# Designing a minibinder against UbiX

The starting design is a 65-residue minibinder that lays two helices across a surface of loops and helices on its target, the bacterial flavin prenyltransferase UbiX. Every structure and binding outcome here comes from prediction, and none has been measured.

Target sequence: MENKLIVGVSGASGTIYALNLLNKLAKLNIQIDLVISTGAKEVIAHELKKEINLEKLASRVYDNKNLGAAIASGSYLARGMVIAPCSSSSLAKIAHGISDNLLTRAASVCLKENRPLILLIREAPYSRPMLKNMLEAKEAGAIIMPASPSFYNNPENIDDLISSVTERILDLLKIKNKSAKRWRDHD

Starting binder: SEAIRRQANRVRELLKFFERYKKEYEEADGEDREQAEINFETAKMMLEDAAEMLAFLIEEEAARQ

Predicted starting complex, target first:
């Protein structure tokens, strides 16, 4: 399997999922190709500690306006892509094949090349257009992943709840992650 | 329905986390306050999302009747 993963962060609440995911990937020696949308930069500044810089967790950072970047081409081999969080506007573009920025272009390439594309959806309430776009994106080959924390591992804090979602993302990407919270591998 | 029960349990558990982190934020000071606020806002976000999903599932079931 390719050891490169594309991570997109779009302009929706829930950027702490991106932080948690990137920290896990960085510990697993996976090359992280990061794209942060303009809207996401504002949400990150609002939601995360001021000293947090997601770009420092990545191997390469791409400008969302750079449609000539390596990740815009199918010849650039990647394991797949995760958009976390995935905004309703990014979902709509992906569902309808609109690739007018690098984040949505890289997503379109993953679908075209039959590479996993995981869209982390946490926005609520669900509008009818959003539900239709989720269906269309799923039919196009995307994985629609709700930000629904799990209680199977007896979570003790916020990070455990976030990890229940991001570890599921790693499982869907077939990325092996052995952590202290998973020392019993019976499932 | 089982989907409604599962979601109601999730809301109930997230309410416990929300109440705990709300109290921790109200009591936090100094260098702990920024992280306590983030934890509280995150717990609030998770609870609101779960409650909206529960409402959606209930409306869907009612529409089938």
């Amino acid at each position: 399997m390719e050891n490169k993963l594309i991570v997109g962060v779009s302009g929706a609440s829930g950027t702490i999922y991106a932080l948690n995911l990137l920290n896990k990937l960085a510990k697993l020696n996976i090359q992280i190709d990061l794209v942060i949308s303009t809207g996401a930069k504002e949400v990150i500044a609002h939601e995360l500690k001021k000293e947090i810089n997601l770009e420092k967790l990545a191997s390469r950072v791409y400008d969302n306006k750079n449609l000539g970047a390596a990740i815009a081409s199918g010849s650039y081999l990647a394991r797949g892509m995760v958009i976390a969080p995935c905004s309703s506007s990014s979902l709509a573009k992906i569902a309808h094949g609109i690739s007018d920025n690098l984040l949505t272009r890289a997503a379109s390439v993953c679908l075209k090349e039959n590479r996993p594309l995981i869209l982390l959806i946490r926005e609520a309430p669900y509008s009818r257009p959003m539900l239709k776009n989720m269906l269309e994106a799923k039919e196009a080959g995307a994985i629609i992943m709700p930000a629904s924390p799990s209680f199977y591992n007896n979570p003790e804090n916020i990070d455990d709840l976030i990890s229940s979602v991001t570890e599921r993302i790693l499982d869907l990407l077939k990325i092996k992650n052995k952590s202290a919270k998973r020392w019993r591998d019976h499932d | 329905s089982e989907a409604i029960r599962r979601q109601a349990n999730r809301v109930r558990e997230l309410l416990k986390f929300f109440e705990r982190y709300k109290k921790e934020y109200e009591e936090a000071d100094g260098e702990d306050r920024e992280q306590a606020e983030i934890n509280f806002e995150t717990a609030k976000m998770m609870l609101e999302d779960a409650a909206e999903m529960l409402a959606f599932l209930i409306e869907e079931e009612a529409a089938r009747q």

Binder helix 1 follows the target from P149 to I158. Its L14 and F17 rest against target F151, while its R10, R20 and Y21 form hydrogen bonds to the target backbone. On helix 2, binder E34, Q35 and I38 gather around target K49, and binder M46 meets a hydrophobic patch. Further along, binder D49 forms a salt bridge with target R122, and binder E52 and M53 lie against the target's A124 to Y126 loop.

Each step makes one or two swaps in the best design so far, called the reference, and is compared with it.

## The F151 loop and the neighbouring hydrophobic patch

Q: Step 1 makes the swap L14→Y on binder helix 1. How does the design fare?

A: Predicted binding is far weaker, so the starting design remains the reference. L14 sits against target P149 and F151, two nonpolar rings that suit a leucine. With tyrosine, the binder cannot be placed reliably, leaving no new contacts to inspect. The longer side chain and its polar hydroxyl may be hard to accommodate here.

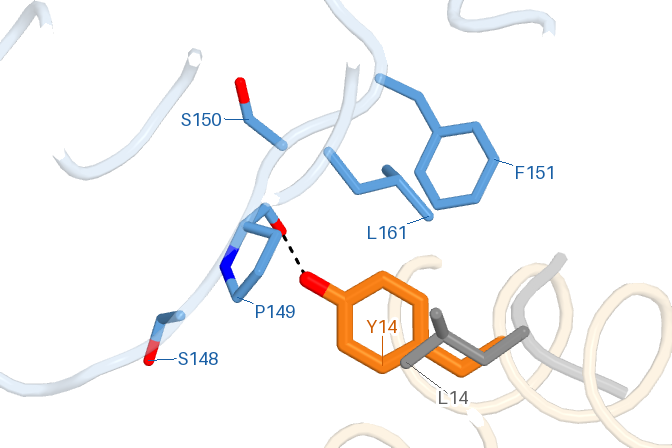
Binder L14→Y near target P149, F151 and L161, with the old side chain in gray, the new one in orange and target residues in blue. Each close-up shows one of several predicted models, with close polar atoms joined by dashes; a bond that most other predictions lack is treated as absent in the text.

Q: Step 2 combines F17→M on helix 1 with E34→L on helix 2. What happens?

A: The pair scores far below the reference and is dropped. F17 spreads its ring across target F151, P155, E156, N157 and L161. Binder E34 leans on target K49 and hydrogen-bonds to the K50 backbone, although it lies near the like charge of target E51. The variant has no dependable binding position. Losing the ring or the hydrogen bond could outweigh any relief of repulsion, but the two effects cannot be separated.

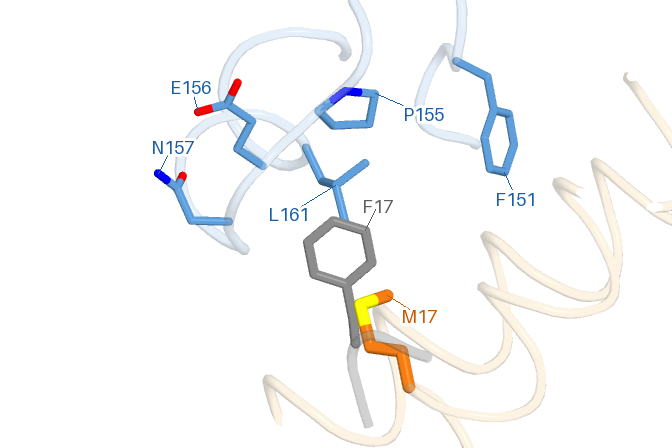
Binder F17→M among target F151, P155, E156, N157 and L161.

Q: What does M46→K, on helix 2, do in step 3?

A: The modelled interaction gets much weaker, and methionine stays. M46 nestles against target Y17, L161 and I162, all on helices. Lysine is similarly long and flexible, but gives no convincing complex. The likely problem is the cost of taking a charged tip out of water and placing it among hydrophobic side chains.

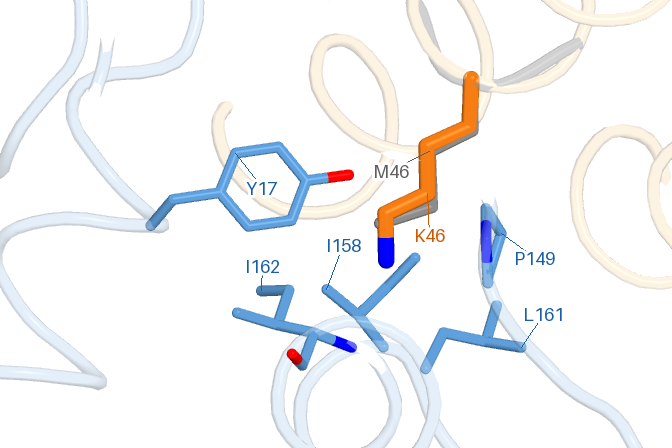
Binder M46→K, overlaid on the earlier design's pose, with target Y17, L161 and I162.

## Around target P149 and R122

Q: Step 4 brings in R10→Y on helix 1 and L47→F on helix 2. Which way does the prediction move?

A: Predicted affinity rises, and this design becomes the reference, carrying both swaps forward. R10 makes a hydrogen bond to the backbone of target P149. Y10 also bonds to that backbone, and adds packing against P149 and F151. Binder position 47 has no consistent target contact with either side chain.

Other contacts shift too. Binder M46 gains target P149 and I158, binder L14 loses P149, and binder D49 trades its packing on target R122 for A124 while keeping the salt bridge. The tyrosine ring is a plausible source of the gain, but an indirect contribution from F47 cannot be excluded.

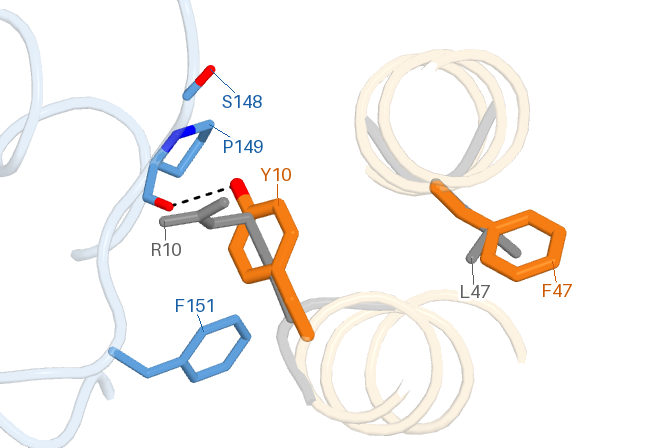
Binder R10→Y and L47→F, shown with target S148, P149 and F151.

Q: Step 5 tries Y10→K. How does it compare?

A: It underperforms badly in silico, so Y10 is kept. The reference has both a hydrogen bond and ring packing at target P149, whereas the lysine variant finds no reliable placement. Lysine may be a poor substitute in both roles. Positive charge alone is an unlikely explanation, since the starting design docks with arginine here.

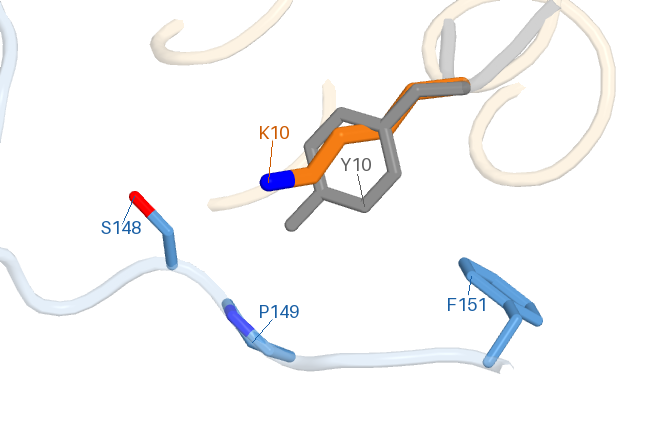
Binder Y10→K, superimposed on the earlier pose, beside target S148, P149 and F151.

Q: In step 6, M45→A shortens a side chain on helix 2. What follows?

A: Predicted binding is about the same, and the reference keeps M45. The methionine touches target G14 and R122, while alanine only grazes R122. Contacts from binder M46 to target I162 and from binder D49 to target A124 also disappear. That so little changes suggests M45 contributes little, despite lying at the interface.

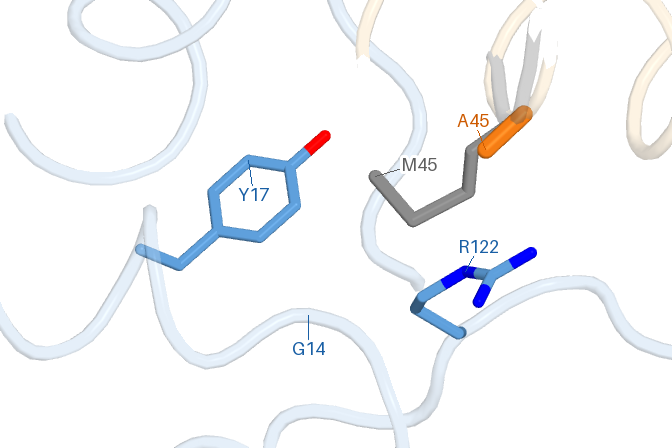
Binder M45→A next to target G14, Y17 and R122.

## The target stretch from F151 to I158

Q: What is the effect of Y21→S, on helix 1, in step 7?

A: Predicted affinity falls sharply, and the swap is discarded. Y21 lies against target I158 and hydrogen-bonds to its backbone. The serine variant yields no trustworthy complex. Serine also has a hydroxyl, but is probably too short to reach the same partner, and it has no ring to cover the isoleucine.

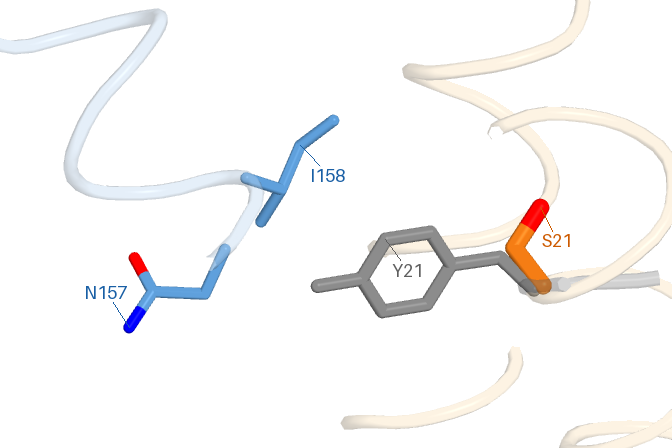
Binder Y21→S, laid over the earlier pose, with target N157 and I158.

Q: Step 8 makes the single swap F17→R. Where does it land?

A: It scores far below the reference, which retains F17. The phenylalanine spans the target loop from F151 to N157 and reaches L161; with arginine, the binder's position becomes uncertain. A flexible, charged side chain seems ill suited to the nonpolar faces of target F151, P155 and L161. Unlike step 2, this ties the loss to position 17 alone.

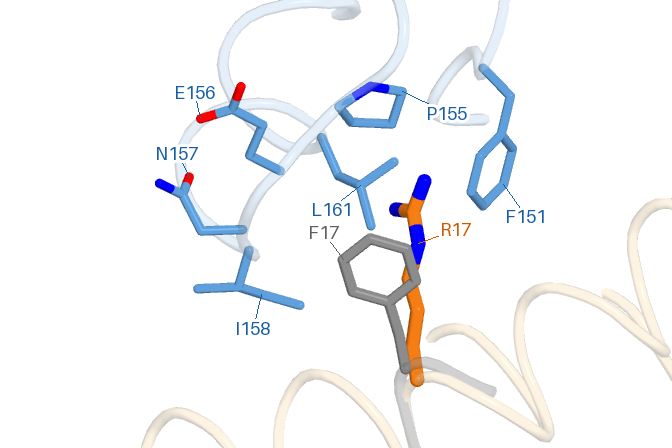
Binder F17→R, overlaid on the earlier pose, amid target F151, P155, E156, N157 and L161.

## Target P149 and the R122 to Y126 loop

Q: Step 9 pairs L14→A with D49→E. What is the result?

A: The modelled interaction gets weaker, and neither swap is kept. A14 still touches target F151, as leucine does. E49 preserves the salt bridge to target R122 and the contact with A124, and adds packing on R122. Elsewhere, however, binder F17 loses target E156 and N157, and binder M46 loses target I158. A smaller residue on one helix and a longer one on the other may shift how the binder sits, though either swap could be responsible.

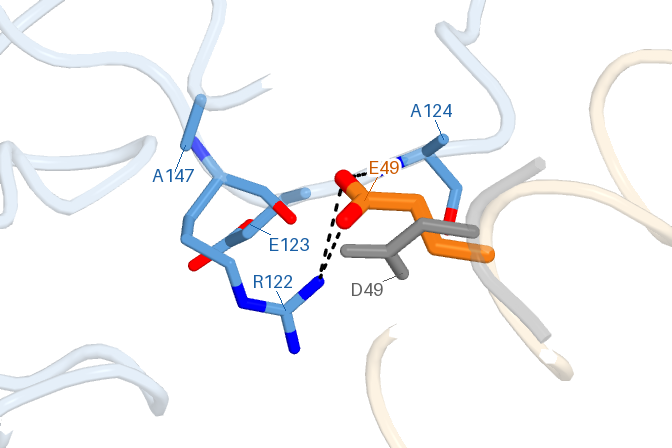
Binder D49→E with target R122, E123, A124 and A147.

Q: Step 10 introduces two glutamates, Y10→E and M53→E. How does the design respond?

A: Predicted binding is much weaker, leaving the reference unchanged. Y10 covers target P149 and F151, and M53 rests on target Y126. Both swaps put a negative charge where an uncharged side chain meets a ring, and no clear binding arrangement emerges. Lost nonpolar packing is a reasonable explanation, but the blame cannot be divided between the sites.

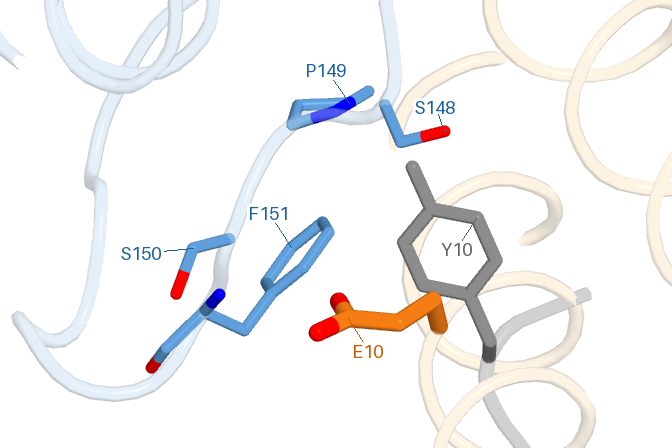
Binder Y10→E beside target S148, P149, S150 and F151.

## Around target I158

Q: Step 11 places arginine on helix 1 with Y21→R. What does the prediction say?

A: The variant underperforms in silico by a wide margin, and Y21 stays. Arginine has the length that serine lacks and can donate hydrogen bonds, yet it too leaves the binder without a reliable placement. Together, the two results suggest that target I158 favors tyrosine's combination of a flat packing surface and a well-positioned hydroxyl.

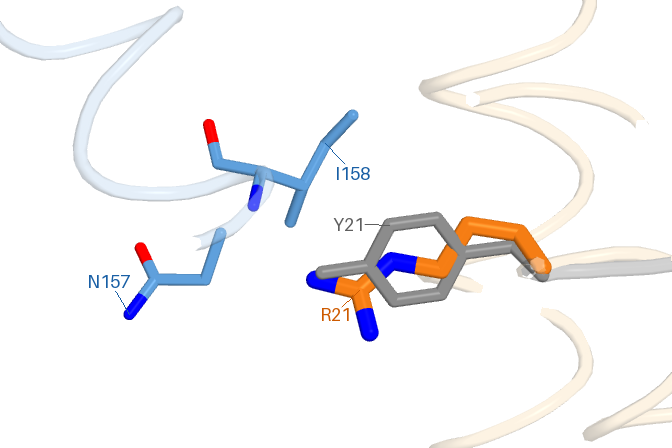
Binder Y21→R, superimposed on the earlier pose, near target N157 and I158.

Q: How does A43→E, on helix 2, turn out in step 12?

A: Predicted affinity falls steeply, so alanine is retained. A43 only brushes target I158, and the glutamate variant cannot be docked with confidence. So slight a contact does not explain the loss by itself. More likely, a larger, charged side chain crowds the hydrophobic area around target I158 and L161, or disturbs the binder's own helix packing.

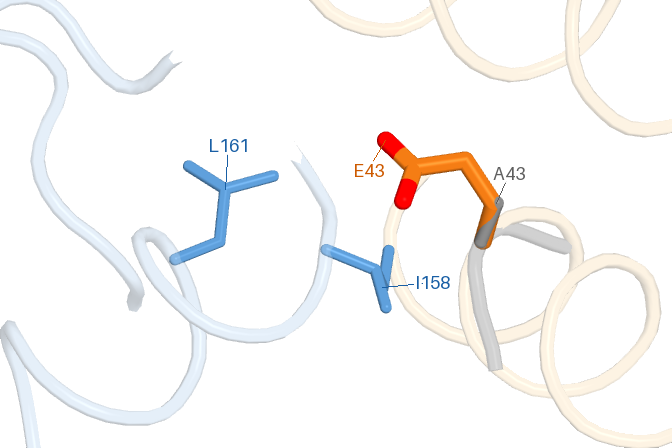
Binder A43→E, laid over the earlier pose, with target I158 and L161.

## Target A124 and P125

Q: Step 13 makes the swap E52→L on helix 2. How does the design fare?

A: Predicted binding is stronger, and L52 joins Y10 and F47 in the new reference. Just before the swap, E52 packs against target A124 alone. Leucine contacts both A124 and P125, while binder D49 gives up its contact with A124. Alanine and proline offer no charge to pair with a glutamate, so a hydrophobic side chain is probably the better match.

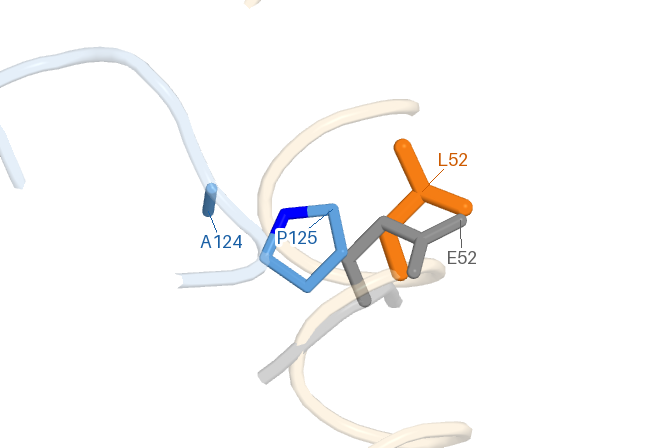
Binder E52→L against target A124 and P125.

## Helix 1 along the P149 to E156 loop

Q: Step 14 combines Y10→E with L14→F. What happens?

A: The design scores below the reference and is set aside. E10 barely reaches target P149 and F151, and tyrosine's backbone hydrogen bond is gone. F14 touches target P149, F151 and L161, where leucine touches only F151. Its broader contact may partly offset the loss at position 10, but this pair cannot show whether F14 helps or hurts. It does show that a ring can fit at position 14, so bulk alone may not explain step 1.

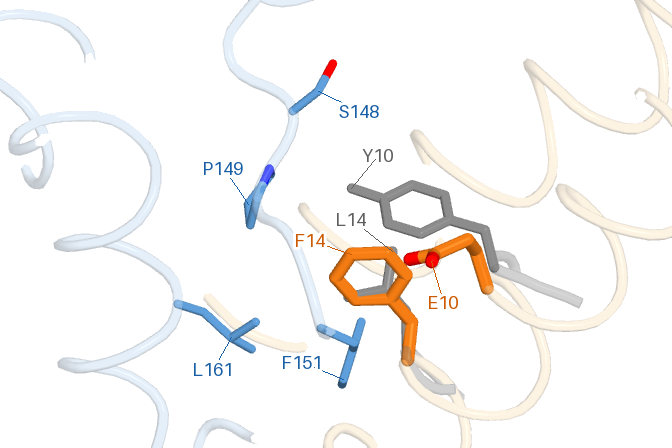
Binder Y10→E and L14→F with target S148, P149, F151 and L161.

Q: Step 15 changes two charged residues, through E13→Q and R20→E. What is the outcome?

A: The modelled interaction is essentially unchanged, and neither swap is adopted. Q13 rests on target F151 just as E13 does, so that contact appears not to need a charge. R20 hydrogen-bonds to the backbone of target E156, while E20 makes no lasting target contact. That bond seems dispensable, unless the two swaps offset each other.

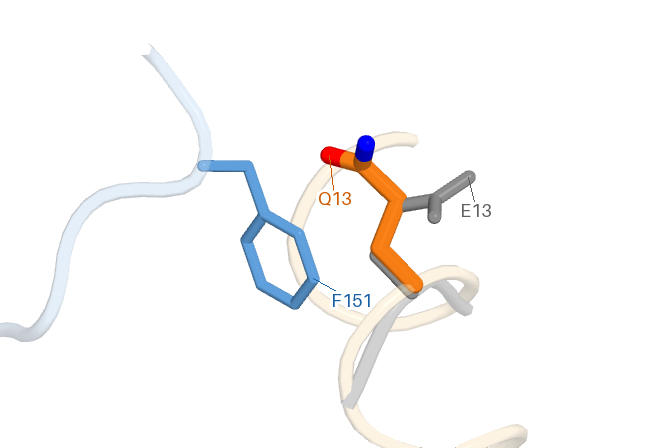
Binder E13→Q beside target F151.

## What UbiX wants from a binder

The best design overall comes from step 13 and carries R10→Y, L47→F and E52→L. It scores far above the starting design, and its interface is predicted with confidence.

Final binder: SEAIRRQANYVRELLKFFERYKKEYEEADGEDREQAEINFETAKMMFEDAALMLAFLIEEEAARQ

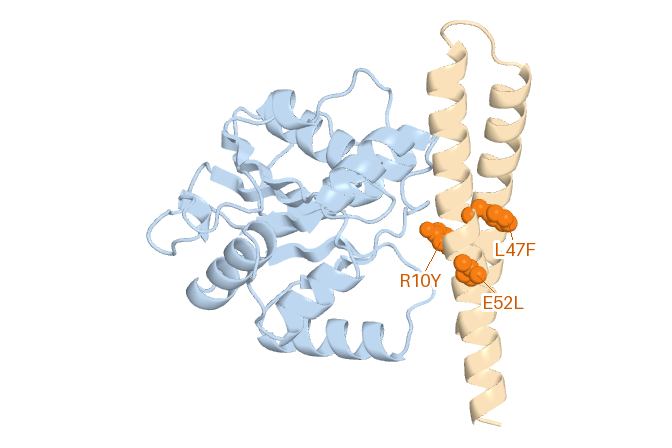
The whole final complex, with the target in pale blue, the binder in pale orange and the side chains that differ from the start as orange spheres.

On helix 1, the predictions favor a row of aromatic side chains: Y10 at target P149 and F151, F17 across the loop leading to L161, and Y21 at I158. Both tyrosines combine packing with a hydrogen bond to the target backbone. Leucine remains the best-supported choice at binder position 14.

On helix 2, they favor hydrophobic M46 against target I158, L161 and I162, a small alanine at position 43, and leucine at 52 against target A124 and P125. The best design also keeps D49 paired with target R122 and M53 on target Y126, although neither is tested alone. Binder position 45 appears more tolerant, as do 13 and 20 when changed together.

The predictions chiefly argue against putting charge into the nonpolar contacts at binder positions 17, 43 and 46, and against replacing either interface tyrosine with a short or charged side chain.